Student: How does a binder grip a site where greasy side chains, charges and loop backbone lie side by side, when burying a polar group without a partner costs energy? The target is a bacterial DUF4160 domain-containing protein, and the binder is a nanobody, numbered sequentially rather than by an antibody scheme.

Target: MGKIRRGGYVFIFWKGDHTPKHVHIFCNNREIAKWNIQDWALMGGSINMKIYKILLELEKEGGFEEYENQSG

Starting nanobody: QVQLVESGGGLVQAGGSLRLSCAASGITSDDILFAWYRQDPGKQRALVARINVNGRANYDDSVKGRFTISRDNAKNTVHLQMNSLKPEDTAVYYCNAIGDDVIDQYWGQGTQVTVSS

Predicted complex (target, then binder):
């Protein structure tokens, strides 16, 4: 499980054995959205441009690396 | 308008190689993520490889060690070198681009890769 705090949001993601790979997005301890990392698409809830730019920053920084570098 | 045009697909024998290319035009953002996806009949598109603006790549486990994604930022092109191809690599492959200016994705038309045994 990875956890990142940024921009007033918390991003939680798993080294899960279930597809699709995704990140849970929280505001004030409440889940507001679920984002599919593989498809780069909203799975549930809603996001705004601020959250979207954070998702892009995290991808560029390797913040999802636990999912991306996971080997079989 | 952002436009992606794939090329390099085709028929190849198992164990062979193909190099897919994707030319991107109309891009106004300097901060673009490129990816290759595949689609099997009746299934959703699945990520094969992604490369960020800094050249960091990640791969689906099934292609690690066999496929290499690369990009040329000056030409806004992305490539997928596909080595040691297997019949299960047969699919339509799509180029994908993601910018930072809108919540949207751009897709190419797809190129067929067929690997015969």

Tutor: It has to match shape and polarity together, here across helices, strands and a loop. All structures and binding changes come from a model's assessment of each interface, not from measurement. Each variant is built on and compared with the reference, the best design so far.

Student: What happens with the nanobody substitutions p.Ile98Met/p.Gly99Trp/p.Gln105Trp in CDR3?

Tutor: Predicted binding is reduced. In the reference, Ile98 rests against target Trp40, Gly99 grazes target Tyr52 and Leu56, and Gln105 hydrogen-bonds to the target backbone at Asp39 and Trp40. The variant cannot be placed reliably. Two new indole rings may crowd the interface, but no single substitution can be blamed.

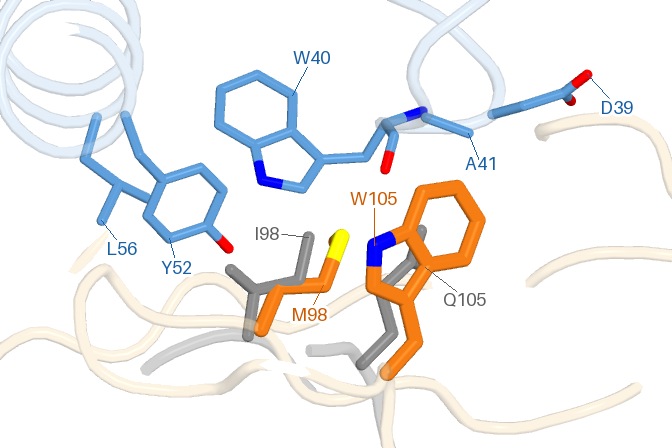
Substitutions p.Gln105Trp/p.Ile98Met overlaid on the reference pose near target Asp39, Trp40 and Tyr52, with old side chains gray, new ones orange and target residues blue. Only one of the repeated predictions is pictured each time, with dashes for its possible hydrogen bonds; the text goes by what most predictions agree on, which may be fewer bonds.

Student: And p.Leu33Tyr, in CDR1?

Tutor: Computed binding goes down. Leu33 lies against Leu56 and Glu59 on a target helix. With tyrosine the binding mode is uncertain, so I can only infer that a rigid, hydroxyl-bearing ring fits that spot poorly.

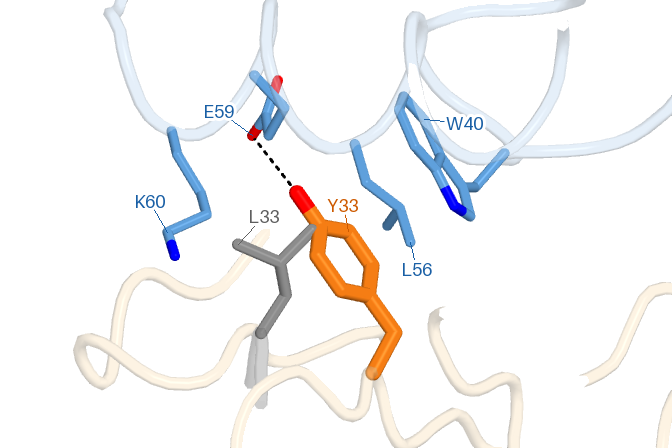
Substitution p.Leu33Tyr near target Trp40, Leu56 and Glu59.

Student: What about p.Leu33Ile?

Tutor: Predicted binding is essentially unchanged, and the reference stays. Isoleucine keeps leucine's size and greasiness, which may suffice beside target Leu56, although this pose is also too doubtful to describe.

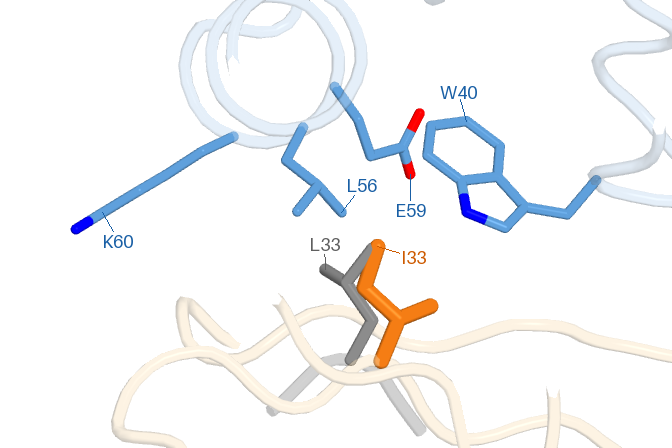
Substitution p.Leu33Ile near target Trp40, Leu56 and Glu59.

Student: How does p.Asn54Val/p.Asn58Leu/p.Val102Ser fare?

Tutor: It is computed to be favorable and becomes the reference. In CDR2, Asn54 only brushes target Lys60, whereas Val54 nestles against it, as does neighboring Val53. Position 58 trades contact with target Glu68 for Gln38. In CDR3, Ser102 remains as peripheral as the valine. Nanobody Asn52 gains a hydrogen bond to the target's Glu59 backbone, while Gln105 loses its bond to Asp39. Lysine and glutamine have hydrocarbon stems that may welcome nonpolar neighbors, but the three substitutions share the credit.

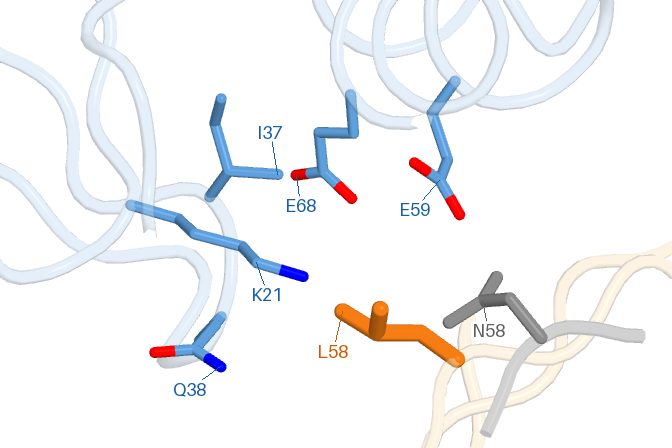
Substitution p.Asn58Leu with target Ile37, Gln38 and Glu68.

Student: Next is p.Ile103Pro, in CDR3.

Tutor: Predicted binding is improved, so proline is carried forward. Isoleucine contacts target Ile47 and Tyr52; proline keeps that tyrosine and reaches target Trp35 instead. The backbone of nanobody Ser102 now hydrogen-bonds to the same tyrosine, and Gln105 regains its bond to target Asp39. Proline rings sit well against aromatics, and this one may also stiffen the loop in a useful shape.

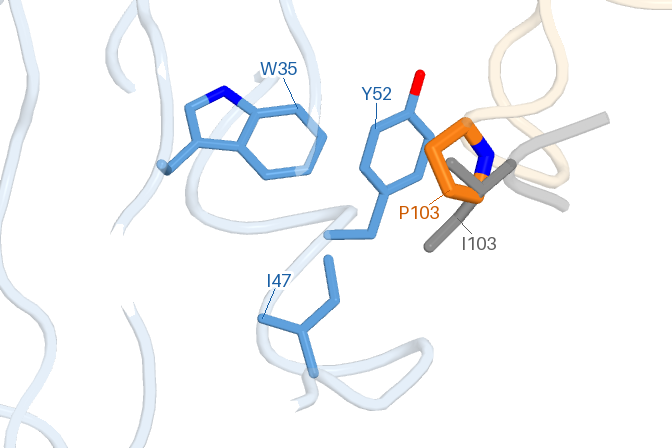
Substitution p.Ile103Pro with target Trp35, Ile47 and Tyr52.

Student: What does p.Arg50His do in CDR2?

Tutor: Computed binding goes down sharply. Arg50 donates hydrogen bonds to the target backbone at Ile37 and Gln38 and forms a salt bridge with target Glu68. Histidine is shorter and mostly neutral, so it probably cannot do both jobs, and no dependable pose emerges.

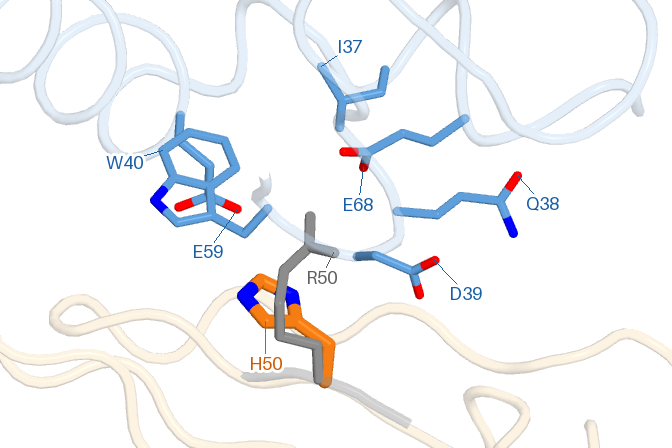
Substitution p.Arg50His overlaid on the reference pose near target Ile37, Gln38 and Glu68.

Student: And p.Gln105His?

Tutor: This substitution is computed to be favorable and joins the reference. Glutamine at this stage bonds to the target backbone only at Asp39, while histidine reaches both Asp39 and Trp40. Its compact ring may hold its polar atoms in better register with those backbone groups.

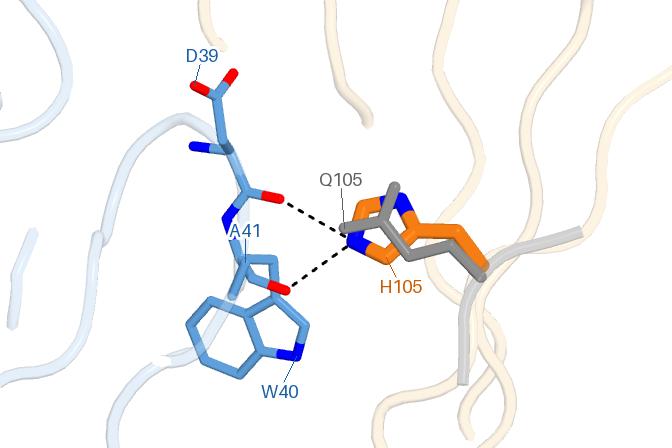
Substitution p.Gln105His with target Asp39, Trp40 and Ala41.

Student: What comes of p.Arg50Tyr/p.Val53Trp/p.Pro103Trp?

Tutor: Predicted binding is greatly reduced, and the nanobody docks differently. Position 50 gives up its bonds to the target's Ile37 and Gln38 backbone and its salt bridges with Glu59 and Glu68, lying instead among target Trp35, Trp40 and Tyr52. Position 53 leaves target Lys60 for Asp39 and Trp40, and position 103 moves to target Trp40, Leu56 and Glu59. The new aromatic contacts apparently fail to replace the original arrangement.

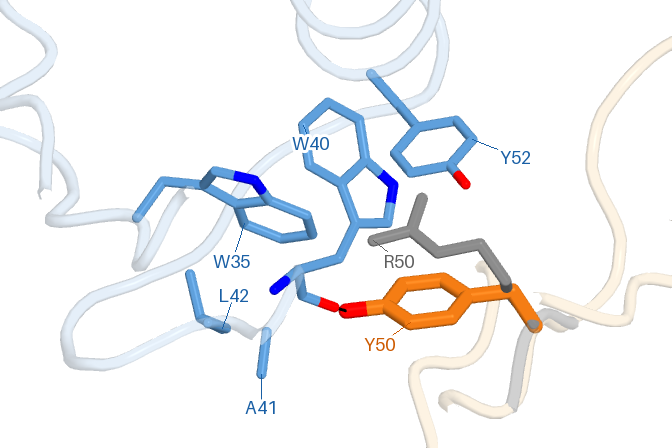
Substitution p.Arg50Tyr near target Trp35, Trp40 and Tyr52, with the old binder overlaid on the new pose.

Student: How about p.Arg50Tyr/p.Asp101Glu/p.His105Lys?

Tutor: The combination is computed to be strongly unfavorable, and its placement is unresolved. It replaces both Arg50 and His105, which grip the target backbone from Ile37 to Trp40, whereas Asp101 only skims target Met49, Tyr52 and Lys53. Losing those grips is a plausible cause, though their effects cannot be separated.

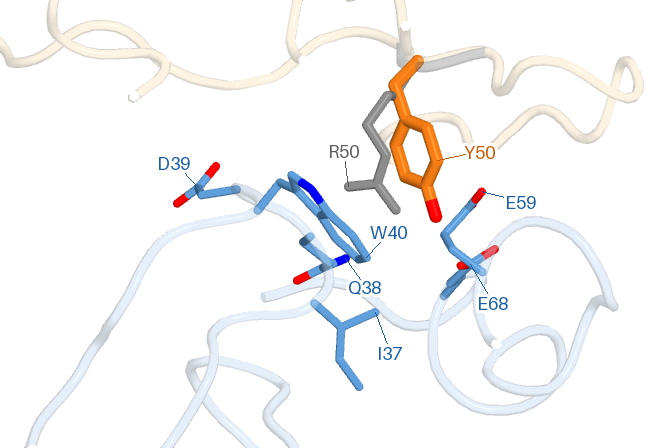
Substitution p.Arg50Tyr overlaid on the reference pose near target Ile37, Gln38, Glu59 and Glu68.

Student: What is the result for p.Leu33Phe/p.Ile98Phe/p.Ser102Thr?

Tutor: Computed binding goes down steeply. Leu33, by now against target Trp40, gives way to a phenylalanine facing target Leu56 and Glu59. Phe98 still meets Trp40, and Thr102 keeps the backbone bond to target Tyr52. Although His105 gains contact with Trp40, nanobody Asn52 loses its hold on target Glu59, including both hydrogen bonds. The larger rings may push the surfaces out of register.

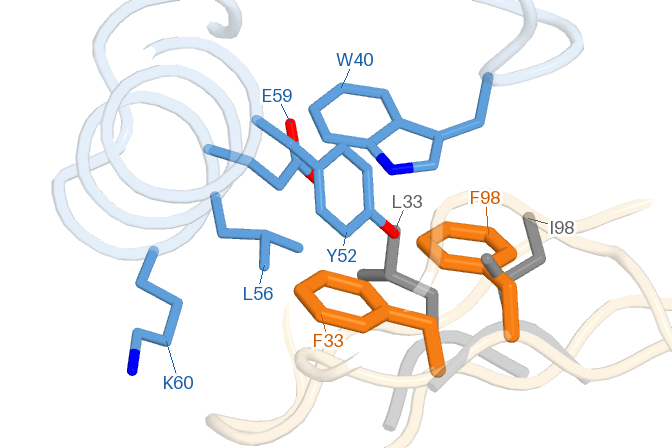
Substitutions p.Leu33Phe/p.Ile98Phe with target Trp40, Leu56 and Glu59.

Student: And p.Arg50Gly?

Tutor: Predicted binding is much reduced, with no trustworthy pose. Glycine has no side chain to supply arginine's bonds to the target loop or its salt bridges to target Glu59 and Glu68. Since glycine adds no bulk, crowding alone is unlikely to explain the losses at this position.

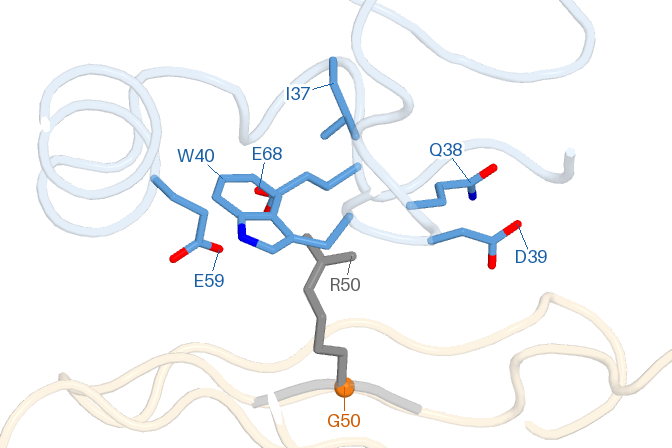
Substitution p.Arg50Gly overlaid on the reference pose near target Ile37, Gln38, Glu59 and Glu68.

Student: What about p.Asp31Ser, in CDR1?

Tutor: It is computed to be unfavorable. Asp31 forms a salt bridge with target Lys60, whereas serine makes only glancing contact with target Leu56. That suggests the charge pairing matters, and a small neutral hydroxyl does not replace it.

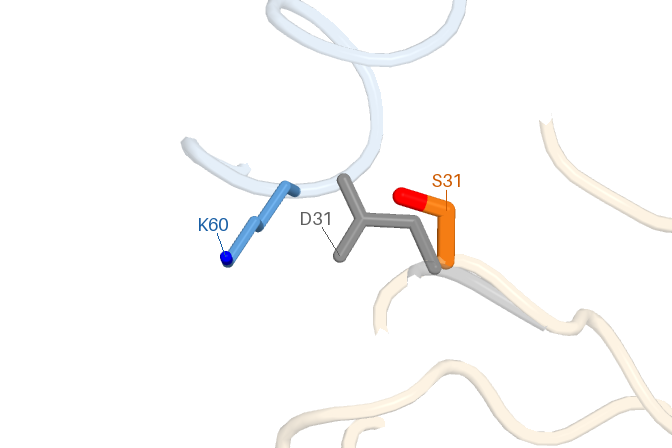
Substitution p.Asp31Ser beside target Lys60.

Student: How does p.Asn52Tyr turn out, in CDR2?

Tutor: Computed binding goes up, making this the reference. Asparagine hydrogen-bonds to the side chain and backbone of target Glu59. The nanobody's new tyrosine lies against Glu59 and Trp40 and bonds to the target backbone at Ile37. Arg50 shifts its own bond from Ile37 to Asp39, and the Val53 backbone picks up Glu59. Tyrosine seems to bridge the target's helix and loop, supplying both a nonpolar face and a polar tip.

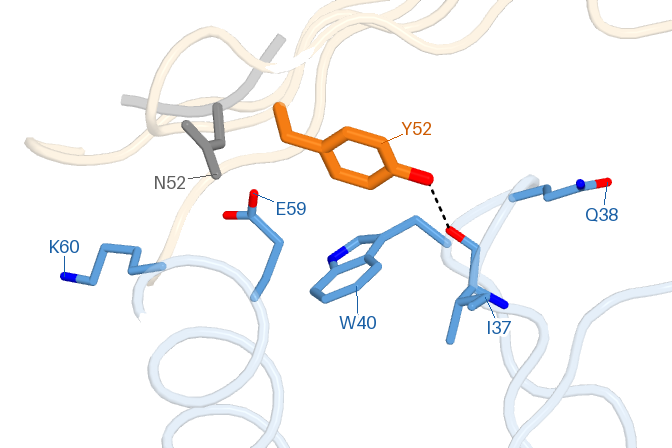
Substitution p.Asn52Tyr with target Ile37, Trp40 and Glu59.

Student: And p.Ile98Leu?

Tutor: Predicted binding is reduced by a large margin. Leucine still contacts target Trp40, but nanobody Val53 loses its backbone bond to target Glu59. The contacts hardly explain so big a drop. Isoleucine's branching close to the backbone may matter, which would also fit the methionine and phenylalanine variants, though those carry other changes.

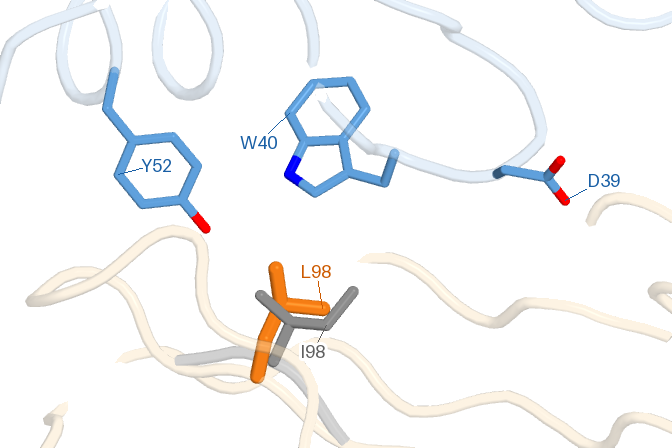
Substitution p.Ile98Leu with target Asp39, Trp40 and Tyr52.

Student: What happens with p.Asp31Leu/p.Val53Ala/p.Gly99Ala?

Tutor: Computed binding goes down markedly. Asp31 and Val53 both engage target Lys60, and Val53 also bonds to Glu59, but neither replacement keeps a stable contact. Ala99 retains glycine's backbone bond to target Tyr52, and nanobody Ile32 newly meets target Leu56. A looser hold around Lys60 is the likely cost, consistent with the serine result at position 31.

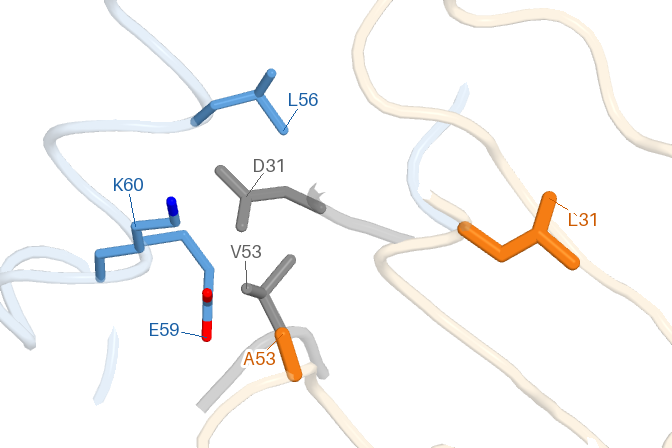
Substitutions p.Val53Ala/p.Asp31Leu with target Leu56, Glu59 and Lys60.

Student: What does p.Arg50Gln give?

Tutor: It is computed to be highly unfavorable, and the model settles on no clear pose. In this reference, Arg50 bonds to the target backbone at Gln38 and Asp39. Glutamine can donate hydrogen bonds too, but like histidine, tyrosine and glycine, it lacks the long, positively charged arm that this spot appears to need.

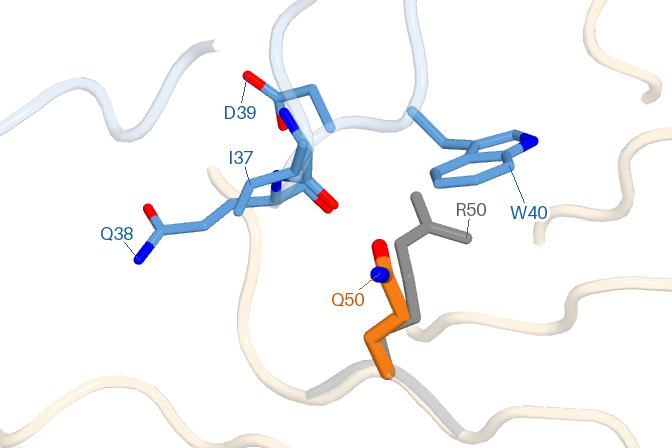
Substitution p.Arg50Gln overlaid on the reference pose near target Gln38, Asp39 and Trp40.

Student: And p.Arg56Leu, in CDR2?

Tutor: Predicted binding is reduced. Both side chains lie against target Glu65, and the variant even adds contacts, from nanobody Tyr52 to target Ile37 and from the Val54 backbone to target Glu59. These do not explain the decline. Perhaps positive charge helps near acidic Glu65 and Glu68 even without a salt bridge.

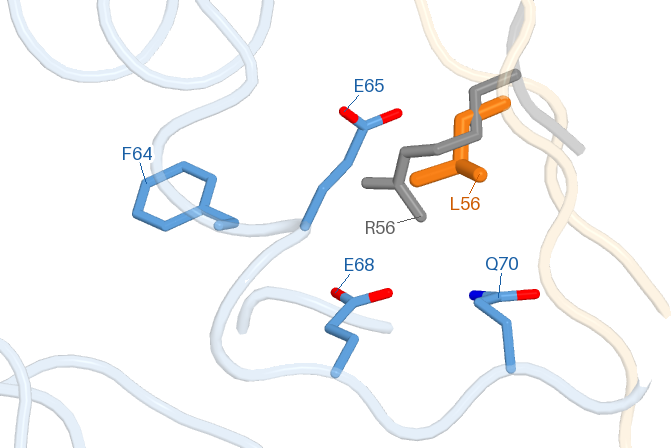
Substitution p.Arg56Leu with target Phe64, Glu65 and Glu68.

Student: Which design is best overall?

Tutor: The one carrying p.Asn52Tyr/p.Asn54Val/p.Asn58Leu/p.Val102Ser/p.Ile103Pro/p.Gln105His. Its predicted binding is greatly improved over the start, and its interface is modelled with confidence.

Final nanobody: QVQLVESGGGLVQAGGSLRLSCAASGITSDDILFAWYRQDPGKQRALVARIYVVGRALYDDSVKGRFTISRDNAKNTVHLQMNSLKPEDTAVYYCNAIGDDSPDHYWGQGTQVTVSS

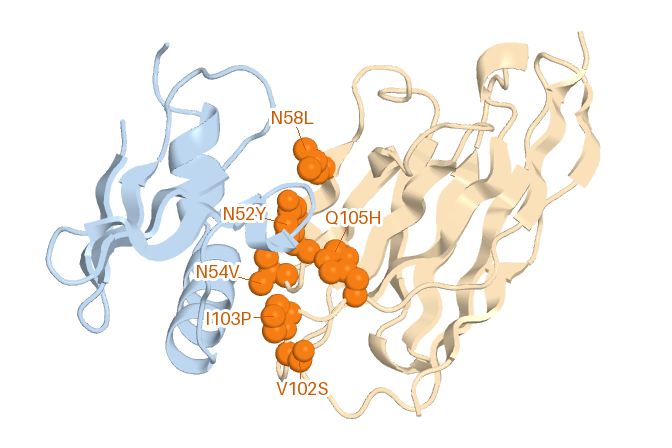
The whole final complex, with the target pale blue, the nanobody pale orange and side chains that differ from the start as orange spheres.

Student: So what does this target want from a binder?

Tutor: The predictions favor hydrogen bonds to the target backbone from Ile37 to Trp40, supplied by nanobody Arg50, Tyr52 and His105. They favor closely fitted nonpolar residues on its aromatics: Ile98 and an aliphatic residue at 33 against target Trp40, and Pro103 against target Trp35 and Tyr52. Target Lys60 suits an acidic partner, Asp31, with valines at 53 and 54 alongside, and Arg56 is preferred to leucine near target Glu65. The support for those valines, and for Leu58 beside target Gln38, comes only from combined substitutions.

The predictions argue against replacing Arg50, removing the charge at 31 or 56, putting an aromatic ring at 33, or altering Ile98, even to its isomer leucine.